# Recognition of a strand edge and a helical face on PTPN20

An exposed strand edge needs backbone hydrogen bonds, whereas a helical face that mixes hydrophobic and basic residues needs side chains suited to both. A site on human tyrosine-protein phosphatase non-receptor type 20 (PTPN20) posed these two problems together to a nanobody. All structures and outcomes here were computed, and none was confirmed by experiment.

Target sequence: IMQEFMALELKNLPGEFNSGNQPSNREKNRYRDILPYDSTRVPLGKSKDYINASYIRIVNCGEEYFYIATQGPLLSTIDDFWQMVLENNSNVIAMITREIEGGIIKCYHYWPISLKKPLELKHFRVFLENYQILQYFIIRMFQVVEKSTGTSHSVKQLQFTKWPDHGTPASADSFIKYIRYARKSHLTGPMVVHCSAGIGRTGVFLCVDVVFCAIVKNCSFNIMDIVAQMREQRSGMVQTKEQYHFCYDIVLEV

Starting nanobody: QVQLVETGGGLVQPGGSLRLSCTASGFTFSSYRMNWVRQAPGKGLEWLSGISSSGGSTDYADSVKGRFTISRDNAKNTLYLQMNSLQPDDTAVYFCAKEGSWTLDSYPDYFDSWGQGTQVTVSS

The two are predicted to dock like this:
Amino acid sequence: IMQEFMALELKNLPGEFNSGNQPSNREKNRYRDILPYDSTRVPLGKSKDYINASYIRIVNCGEEYFYIATQGPLLSTIDDFWQMVLENNSNVIAMITREIEGGIIKCYHYWPISLKKPLELKHFRVFLENYQILQYFIIRMFQVVEKSTGTSHSVKQLQFTKWPDHGTPASADSFIKYIRYARKSHLTGPMVVHCSAGIGRTGVFLCVDVVFCAIVKNCSFNIMDIVAQMREQRSGMVQTKEQYHFCYDIVLEV
Amino acid sequence: QVQLVETGGGLVQPGGSLRLSCTASGFTFSSYRMNWVRQAPGKGLEWLSGISSSGGSTDYADSVKGRFTISRDNAKNTLYLQMNSLQPDDTAVYFCAKEGSWTLDSYPDYFDSWGQGTQVTVSS
């Protein structure tokens, strides 16, 4: 396991970060050093405007699993985030962070606060239709309306609330149920997955989701190969050796 | 068929106590983790507490920890919630919920069965 992670860390991947490094886009990044590759970044609209987000396609046993891995939205990028979700026809957002952890803002509250008042954005209105606060995660159902056309789109957000400040979850069972519930909820478009930076916890989610899909289909899988595929499309996916080890730990729990 | 029937709700003054009961039938009660959830007027659903099939392990939401106590009597097929130090914000319909059976192959709803609920009103 450790040798595999070291091999992944040493691999020299070609790729450029020109769009994320442009001065006009610097304020759109939560972390200066965590950027999408130019070749796989998610474009916004016809102008192909910038958001810190990457398309991820993982192939295993002839099946393709399609995701958007992205940072937790900033106050200034909330509009861009919802535009991305709508333009890609995504119906699931998996959020693997609390808004504030250890006194530090990890992700802005990019959704409507209450059932009574929608979130008013430049081009969209987001309604919170209902929510359920469960033991390990919160389910939120949104209706997103594009102001210019009146077109609406349903989005389910699943926020995992029990990832510890340090390390990985002690209860693998809760995270397993969260991932499988997210997969069950998926209907259209790439699954949008984010934590704070969109590489650590997000990478674990993607890896384990693919592995569980393979297990259900009685297909083989290789965790190192899955992580390698992700890292080709967004730099640094599965950020630490502890997170990499956790991917194996979750599978062995099954 | 699974049936869950909550009783013990009512009107109580702030600082008061109530004990809710949930009688279960139509399944092997002792084999399943059970939960209490609530829904306040105009609000979403909120999980409050869960208890393992044997009763040996309990969990609580932060909003009720220290005030509420979950227990079960497997011989009587009954789930209990002792609620102390009740406040107006505790006003809600309280539901007994059976946690779904799941495997990697099948993914039930998080709770697969619910009671009709019992109303708890905390006001002076």
């Amino acid at each position: 396991i450790m040798q595999e992670f070291m091999a992944l860390e040493l691999k020299n991947l070609p790729g450029e970060f020109n769009s994320g490094n442009q001065p006009s886009n610097r304020e759109k990044n939560r972390y200066r050093d965590i950027l999408p590759y130019d070749s796989t970044r998610v474009p916004l609209g016809k102008s192909k405007d910038y958001i810190n987000a990457s398309y991820i396609r993982i192939v295993n046993c002839g099946e393709e699993y399609f995701y958007i891995a992205t940072q937790g939205p900033l106050l200034s990028t909330i509009d861009d985030f919802w535009q991305m979700v709508l333009e890609n026809n995504s119906n699931v957002i998996a959020m693997i962070t609390r808004e504030i952890e250890g006194g530090i803002i990890k992700c802005y509250h990019y959704w409507p606060i209450s059932l009574k008042k929608p979130l008013e954005l430049k081009h969209f209105r987001v309604f919170l239709e209902n929510y359920q606060i469960l033991q390990y995660f919160i389910i939120r159902m949104f209706q997103v309306v594009e102001k210019s056309t009146g077109t609406s789109h349903s989005v389910k957000q699943l926020q995992f609330t029990k990832w510890p400040d340090h390390g990985t979850p002690a209860s693998a069972d809760s995270f397993i149920k969260y991932i499988r519930y997210a997969r069950k909820s998926h209907l259209t478009g790439p699954m949008v997955v984010h934590c704070s930076a969109g590489i650590g916890r997000t990478g674990v989610f993607l890896c384990v989701d693919v592995v569980f899909c393979a297990i259900v289909k009685n297909c083989s899988f290789n965790i190192m190969d899955i992580v390698a595929q992700m890292r080709e499309q967004r730099s640094g996916m599965v950020q630490t050796k502890e997170q990499y080890h956790f991917c194996y730990d979750i599978v062995l729990e099954v | 068929q699974v049936q869950l029937v909550e009783t013990g709700g009512g009107l109580v003054q702030p600082g008061g106590s109530l004990r809710l009961s949930c009688t279960a039938s139509g399944f092997t009660f002792s084999s399943y983790r059970m939960n209490w959830v609530r829904q306040a007027p105009g609000k979403g659903l909120e999980w409050l507490s869960g208890i393992s099939s044997s009763g040996g392990s309990t969990d609580y939401a932060d909003s009720v920890k220290g005030r509420f106590t979950i227990s079960r009597d497997n011989a009587k097929n009954t789930l209990y919630l002792q609620m102390n130090s009740l406040q107006p914000d505790d006003t809600a319909v309280y539901f007994c919920a059976k946690e779904g059976s799941w495997t990697l192959d099948s993914y039930p709803d998080y709770f697969d069965s619910w009671g009709q609920g019992t109303q708890v009103t905390v006001s002076s």

Residues are numbered sequentially along each chain, without an antibody scheme. The binder's framework residues Gly44, Leu45 and Trp47 hydrogen-bonded to the target strand at Tyr131 and Ile133, while its CDR3 loop lay against the helices. Each trial introduced mutations into the template, the best binder so far.

## Trial 1: tyrosine in place of Asp105

Asp105, in CDR3, only grazed target Val216. The mutation was predicted to make the nanobody bind far worse. The variant could not be placed reliably on the target, leaving no contacts to explain the loss, and it was dropped.

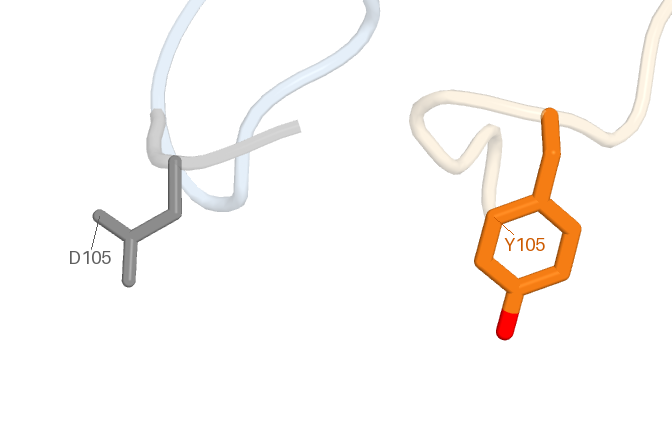
Tyrosine (orange) in place of Asp105 (gray), with the old binder overlaid on the new pose and no target residue (otherwise blue) near enough to draw. In every panel, a dashed line is a polar contact in that particular model; some don't hold up in repeat predictions, and the text doesn't count them.

## Trial 2: aspartate in place of Asn84, tyrosine in place of Asp105

The same mutation beside target Val216 was paired with one at framework Asn84, which had no stable contact. The predicted effect on binding was favorable, and both entered the template.

Tyr105 now packed against target Val216, plausibly because a ring suits a hydrophobic neighbor better than a carboxylate does. Yet tyrosine alone had fared badly, and Asp84 made no stable contact, so the interface did not explain why the pair succeeded.

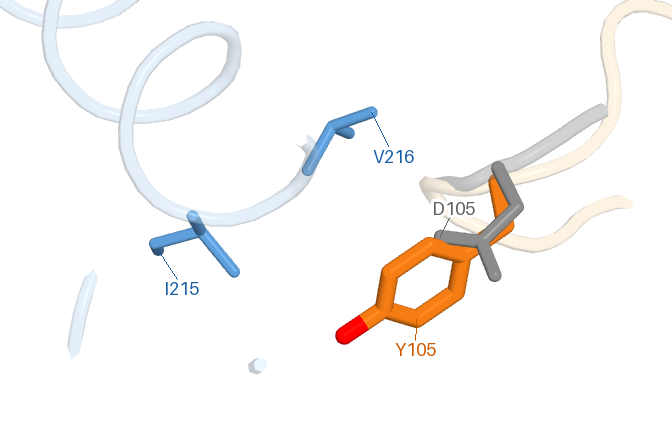
Tyrosine in place of Asp105, with target Ile215 and Val216.

## Trial 3: threonine in place of Asp59

Asp59, in CDR2, hydrogen-bonded to target Gln135 and rested against it. Compared with the template, modelled binding was far weaker, and aspartate was kept. No dependable pose emerged. Threonine's hydroxyl may have lacked the carboxylate's reach toward the glutamine amide.

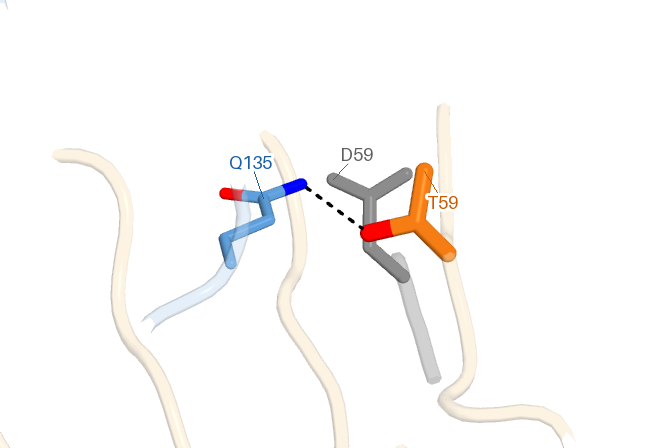
Threonine in place of Asp59, with target Gln135.

## Trial 4: alanines in place of Thr23 and Ser71

Neither framework residue engaged the target. The variant was expected to bind on a par with the template, which was retained. The alanines also lay outside the interface, consistent with the lack of effect.

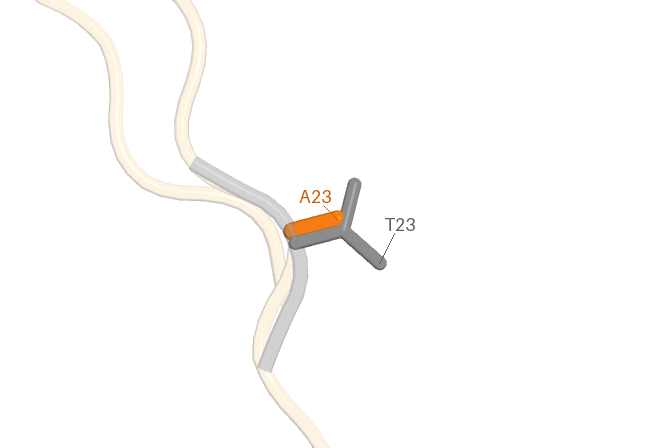
Alanine in place of Thr23, with no target residue close enough to show.

## Trial 5: glutamate in place of Ala61, asparagine in place of Asp84, aspartate in place of Tyr105

Tyr105 packed against target Val216, while the two framework residues had no lasting contacts. Together the mutations were predicted to make binding far worse, and they were discarded.

Asp105 still met target Val216, though probably as a poorer partner, and neither framework position gained a contact. Undoing both earlier mutations while adding Glu61 left the loss attributable to no single change.

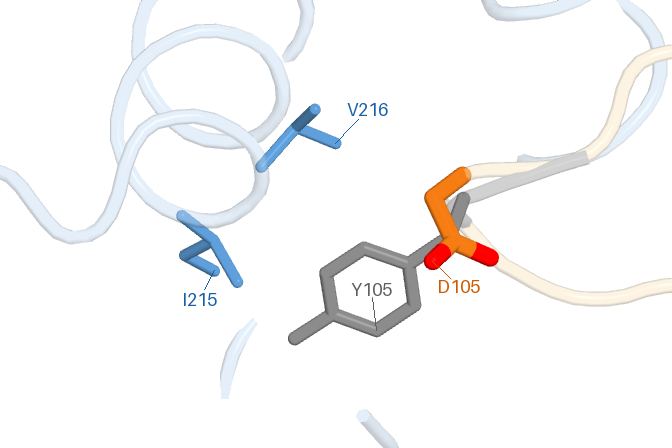
Aspartate in place of Tyr105, with target Ile215 and Val216.

## Trial 6: serine in place of Asn35, glutamate in place of Lys43

Framework Lys43 brushed target Leu115 and Tyr131, and Asn35 in CDR1 had no stable contact. The computed effect on binding was essentially null, so the template stood.

Glu43 hydrogen-bonded to target Tyr131 and binder Glu46 met target Ile133, while Ser35 stayed unengaged. The binder lost its Arg33 hydrogen bond and Asp59 packing at target Gln135, and its Glu99 salt bridge to target Lys177. Gains and losses may have cancelled.

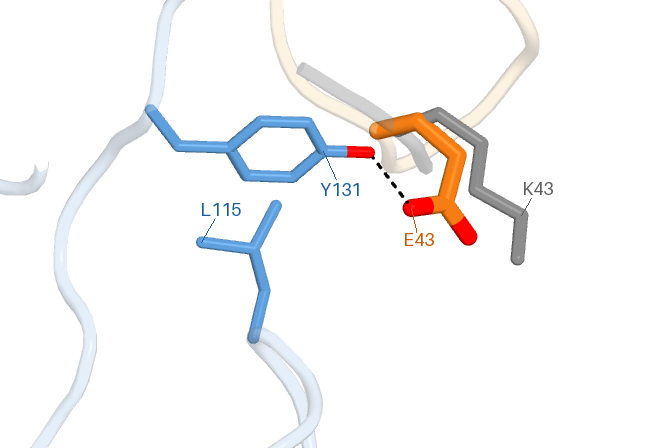
Glutamate in place of Lys43, with target Leu115 and Tyr131.

## Trial 7: valine in place of Leu48, arginine in place of Ser101

Neither framework Leu48 nor Ser101 in CDR3 touched the target consistently. Against the template, predicted binding was slightly stronger, and both mutations were carried forward. Neither new residue made a stable contact, leaving the small gain unexplained.

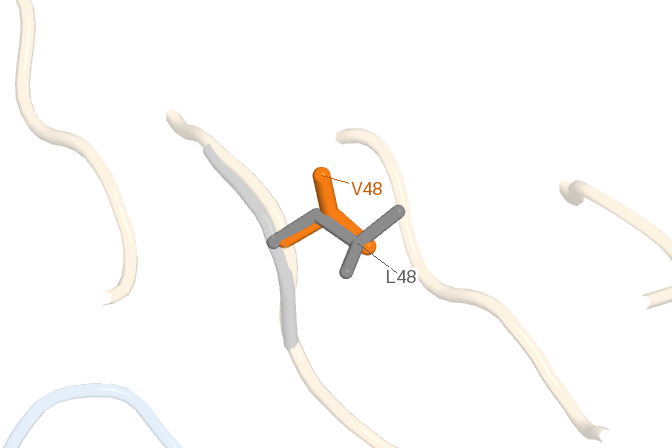
Valine in place of Leu48, with no target residue near enough to draw.

## Trial 8: glutamate in place of Lys43

Lys43, still skimming target Leu115 and Tyr131, was now mutated alone. The variant was expected to bind about as tightly as the template and was not adopted. Glu43 again hydrogen-bonded to target Tyr131, but binder Leu104 lost its backbone hydrogen bond and packing with target Arg180, perhaps an even trade.

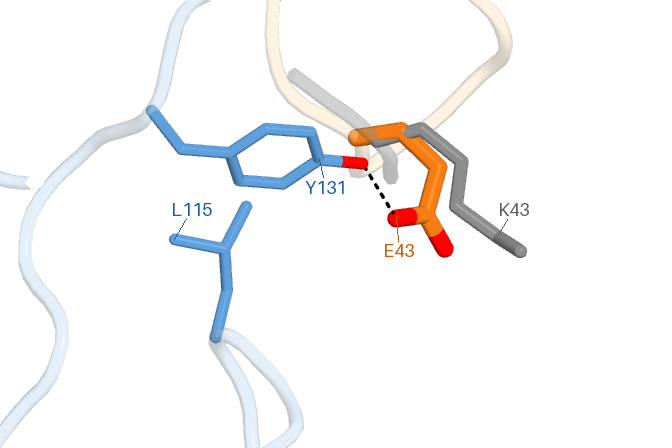
Glutamate in place of Lys43, beside target Leu115 and Tyr131.

## Trial 9: valine in place of Pro108

The backbone of Pro108, in CDR3, hydrogen-bonded to target Lys184. The mutation made little predicted difference to binding, and proline stayed.

Val108 had no lasting contact. Binder Tyr107 exchanged packing against target Arg180 and Lys184 for target Tyr181, and binder Asp109 lost its salt bridge to that lysine. This part of the loop apparently had more than one workable arrangement.

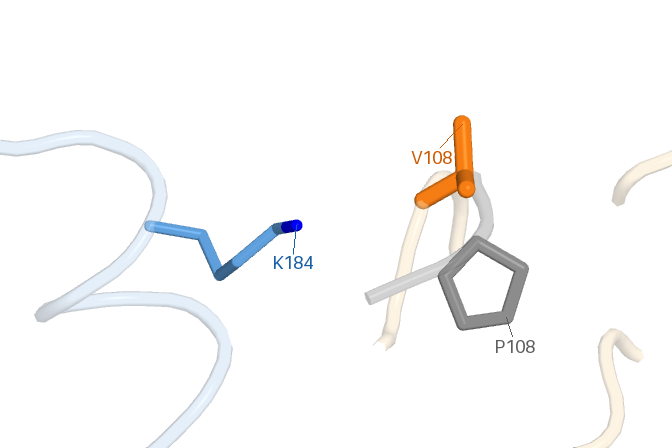
Valine in place of Pro108, with target Lys184.

## Trial 10: serine in place of Asn35, arginine in place of Leu45, leucine in place of Gln82

Leu45 paired its backbone with target Tyr131 and Ile133 and lay against target Gln132. Binder Asn35 and framework Gln82 were unengaged. The modelled effect on binding was neutral, leaving the template unchanged.

Arg45 lost the packing but kept the backbone bonds, which probably mattered more. Ser35 and Leu82 added no contacts. Target Gln135 lost its hydrogen bond with binder Arg33 and its packing with binder Asp59, and Arg33 approached the like charge of target Lys177.

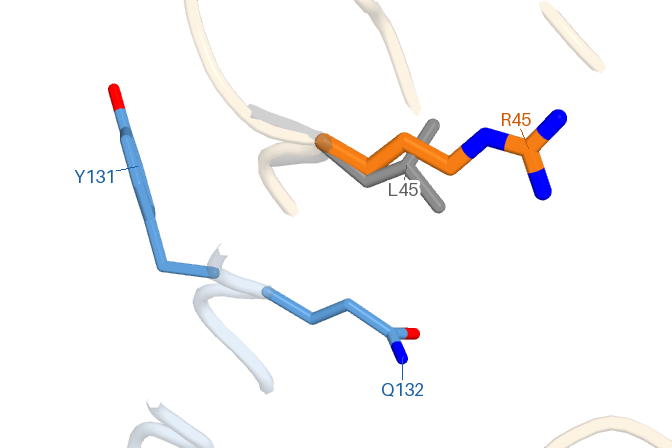
Arginine in place of Leu45, with target Tyr131 and Gln132.

## Trial 11: lysine in place of Gln87, leucine in place of Tyr107

Tyr107, in CDR3, packed against target Arg180 and Lys184, hydrogen-bonding to the first and, through its backbone, to the second. Framework Gln87 had no stable contact. Relative to the template, computed binding was slightly stronger, and both mutations were kept.

Leu107 preserved everything except the hydrogen bond to target Arg180, suggesting that an aliphatic group sufficed against the hydrocarbon stems of these basic residues. Binder Lys87 stayed off the interface, but neither mutation was tested alone.

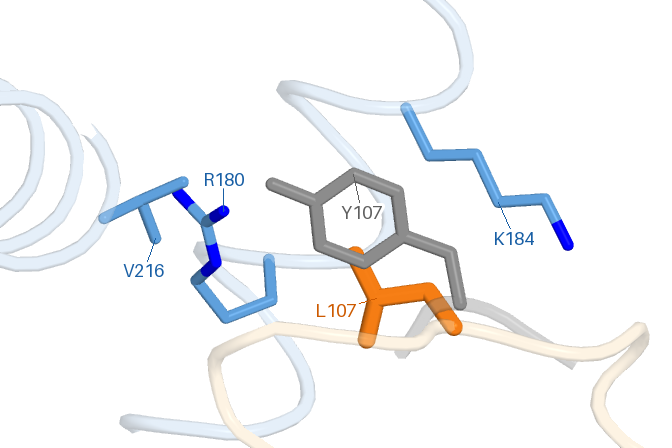
Leucine in place of Tyr107, with target Arg180, Lys184 and Val216.

## Trial 12: serine in place of Asn35, arginine in place of Leu45

Leu45 still lay along target Tyr131, Gln132 and Ile133, and binder Asn35 remained unengaged. Expected affinity was level with that of the template, which was kept.

Arg45 again retained only the backbone pairing, apparently enough, and Ser35 made no stable contact. Binder Asp59 and Leu107 lost packing against target Gln135 and Lys184, respectively, and binder Pro108 lost a backbone hydrogen bond to target Tyr181.

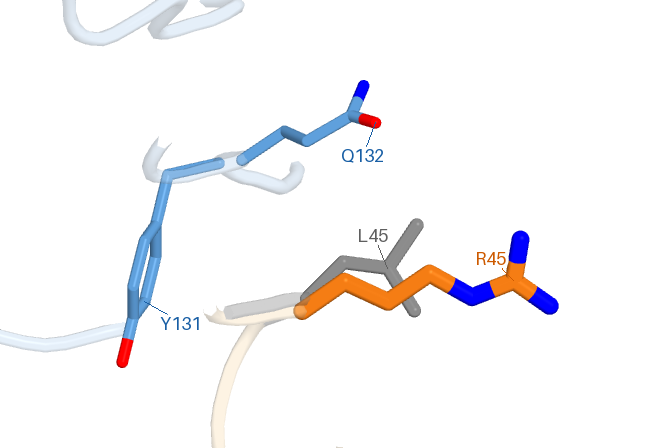
Arginine in place of Leu45, beside target Tyr131 and Gln132.

## Trial 13: methionine in place of Arg33, aspartate in place of Trp102, valine in place of Asp109

Arg33, in CDR1, hydrogen-bonded to target Gln135. In CDR3, Trp102 covered target Ile176 and Lys177, and binder Asp109 formed a salt bridge with target Lys184. The mutations were predicted to make the nanobody bind far worse and were rejected.

No reliable pose was found. Since the Arg33 and Asp109 interactions had each lapsed earlier without evident cost, exchanging a large indole for a small charged group was a plausible cause, although no variant isolated it.

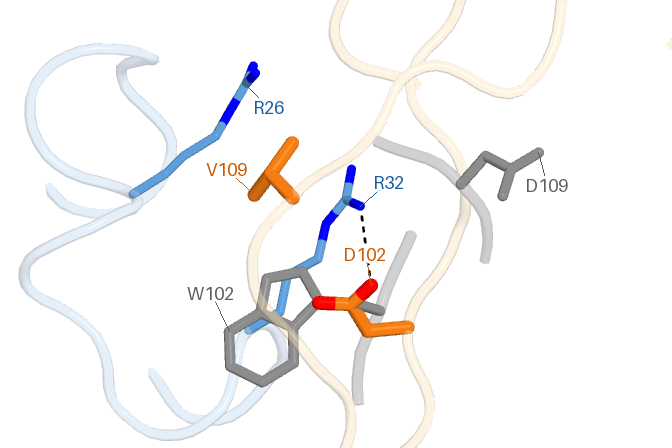
Aspartate in place of Trp102 and valine in place of Asp109, with the old binder overlaid on the new pose and target Arg26 and Arg32 drawn.

## Trial 14: glutamate in place of Asp109

Asp109 paired its charge with target Lys184. The predicted effect of lengthening it was negligible, and aspartate remained. Glu109 kept the salt bridge, probably accommodated by the flexible lysine, while binder Leu104 lost contact with target Val254.

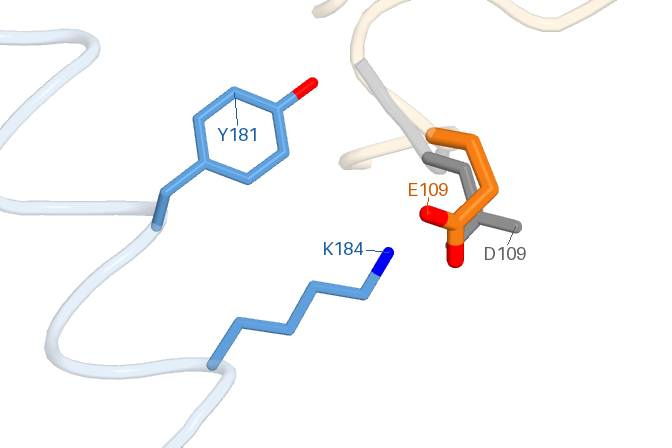
Glutamate in place of Asp109, with target Tyr181 and Lys184.

## Trial 15: glutamine in place of Val5, arginine in place of Leu45, glutamate in place of Asp109

Framework Val5 was unengaged, Leu45 lay along the target strand, and Asp109 bridged to target Lys184. Modelled binding was roughly equivalent to the template's, so none of the mutations was adopted.

Gln5 made no stable contact, and Arg45 lost its packing against target Gln132. The strand pairing and salt bridge both survived, which probably accounted for the tolerance.

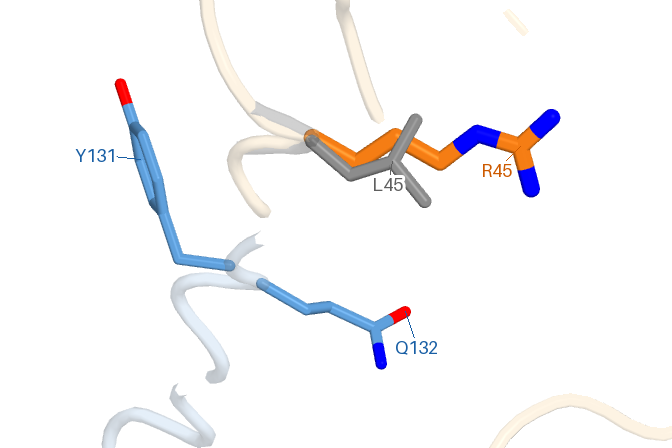
Arginine in place of Leu45, shown with target Tyr131 and Gln132.

## The resulting nanobody

The best design was the template from trial 11, carrying Val48, Asp84, Lys87, Arg101, Tyr105 and Leu107. It was predicted to bind far better than the starting nanobody, through a confidently modelled interface.

Final sequence: QVQLVETGGGLVQPGGSLRLSCTASGFTFSSYRMNWVRQAPGKGLEWVSGISSSGGSTDYADSVKGRFTISRDNAKNTLYLQMDSLKPDDTAVYFCAKEGRWTLYSLPDYFDSWGQGTQVTVSS

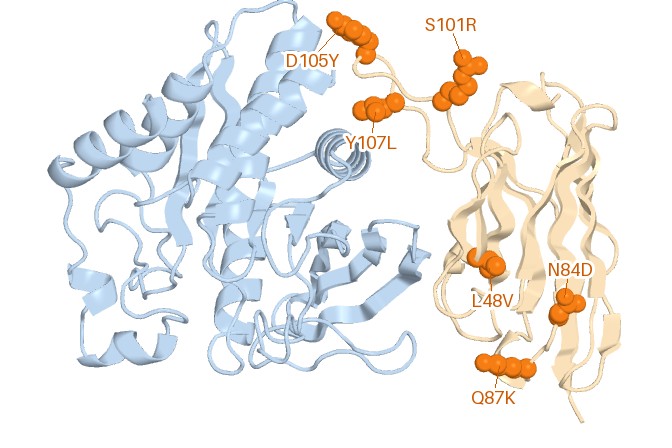
The final complex, with the target pale blue, the binder pale orange and side chains that differ from the start as orange spheres.

## What the site favored

At the strand edge, the predictions favored backbone hydrogen bonds from binder positions 44, 45 and 47, with either leucine or arginine tolerated at 45. Opposite target Gln135, they strongly preferred aspartate to threonine at binder position 59.

Elsewhere, the favored designs presented large hydrophobic side chains from CDR3. Trp102 covered target Ile176 and Lys177, binder Leu104 met target Phe212 and Ile215, and binder Tyr110 and Phe111 lay against target Leu134, although none was tested singly. Tyrosine or leucine at binder position 107 suited the stems of target Arg180 and Lys184. Binder Tyr105 was favored only alongside Asp84.

Several polar contacts appeared negotiable: either acidic residue served at binder position 109, and a new hydrogen bond from position 43 brought no net predicted gain. The predictions argued against threonine at 59, against tyrosine at 105 on its own, and against removing Arg33, Trp102 and Asp109 from the binder together.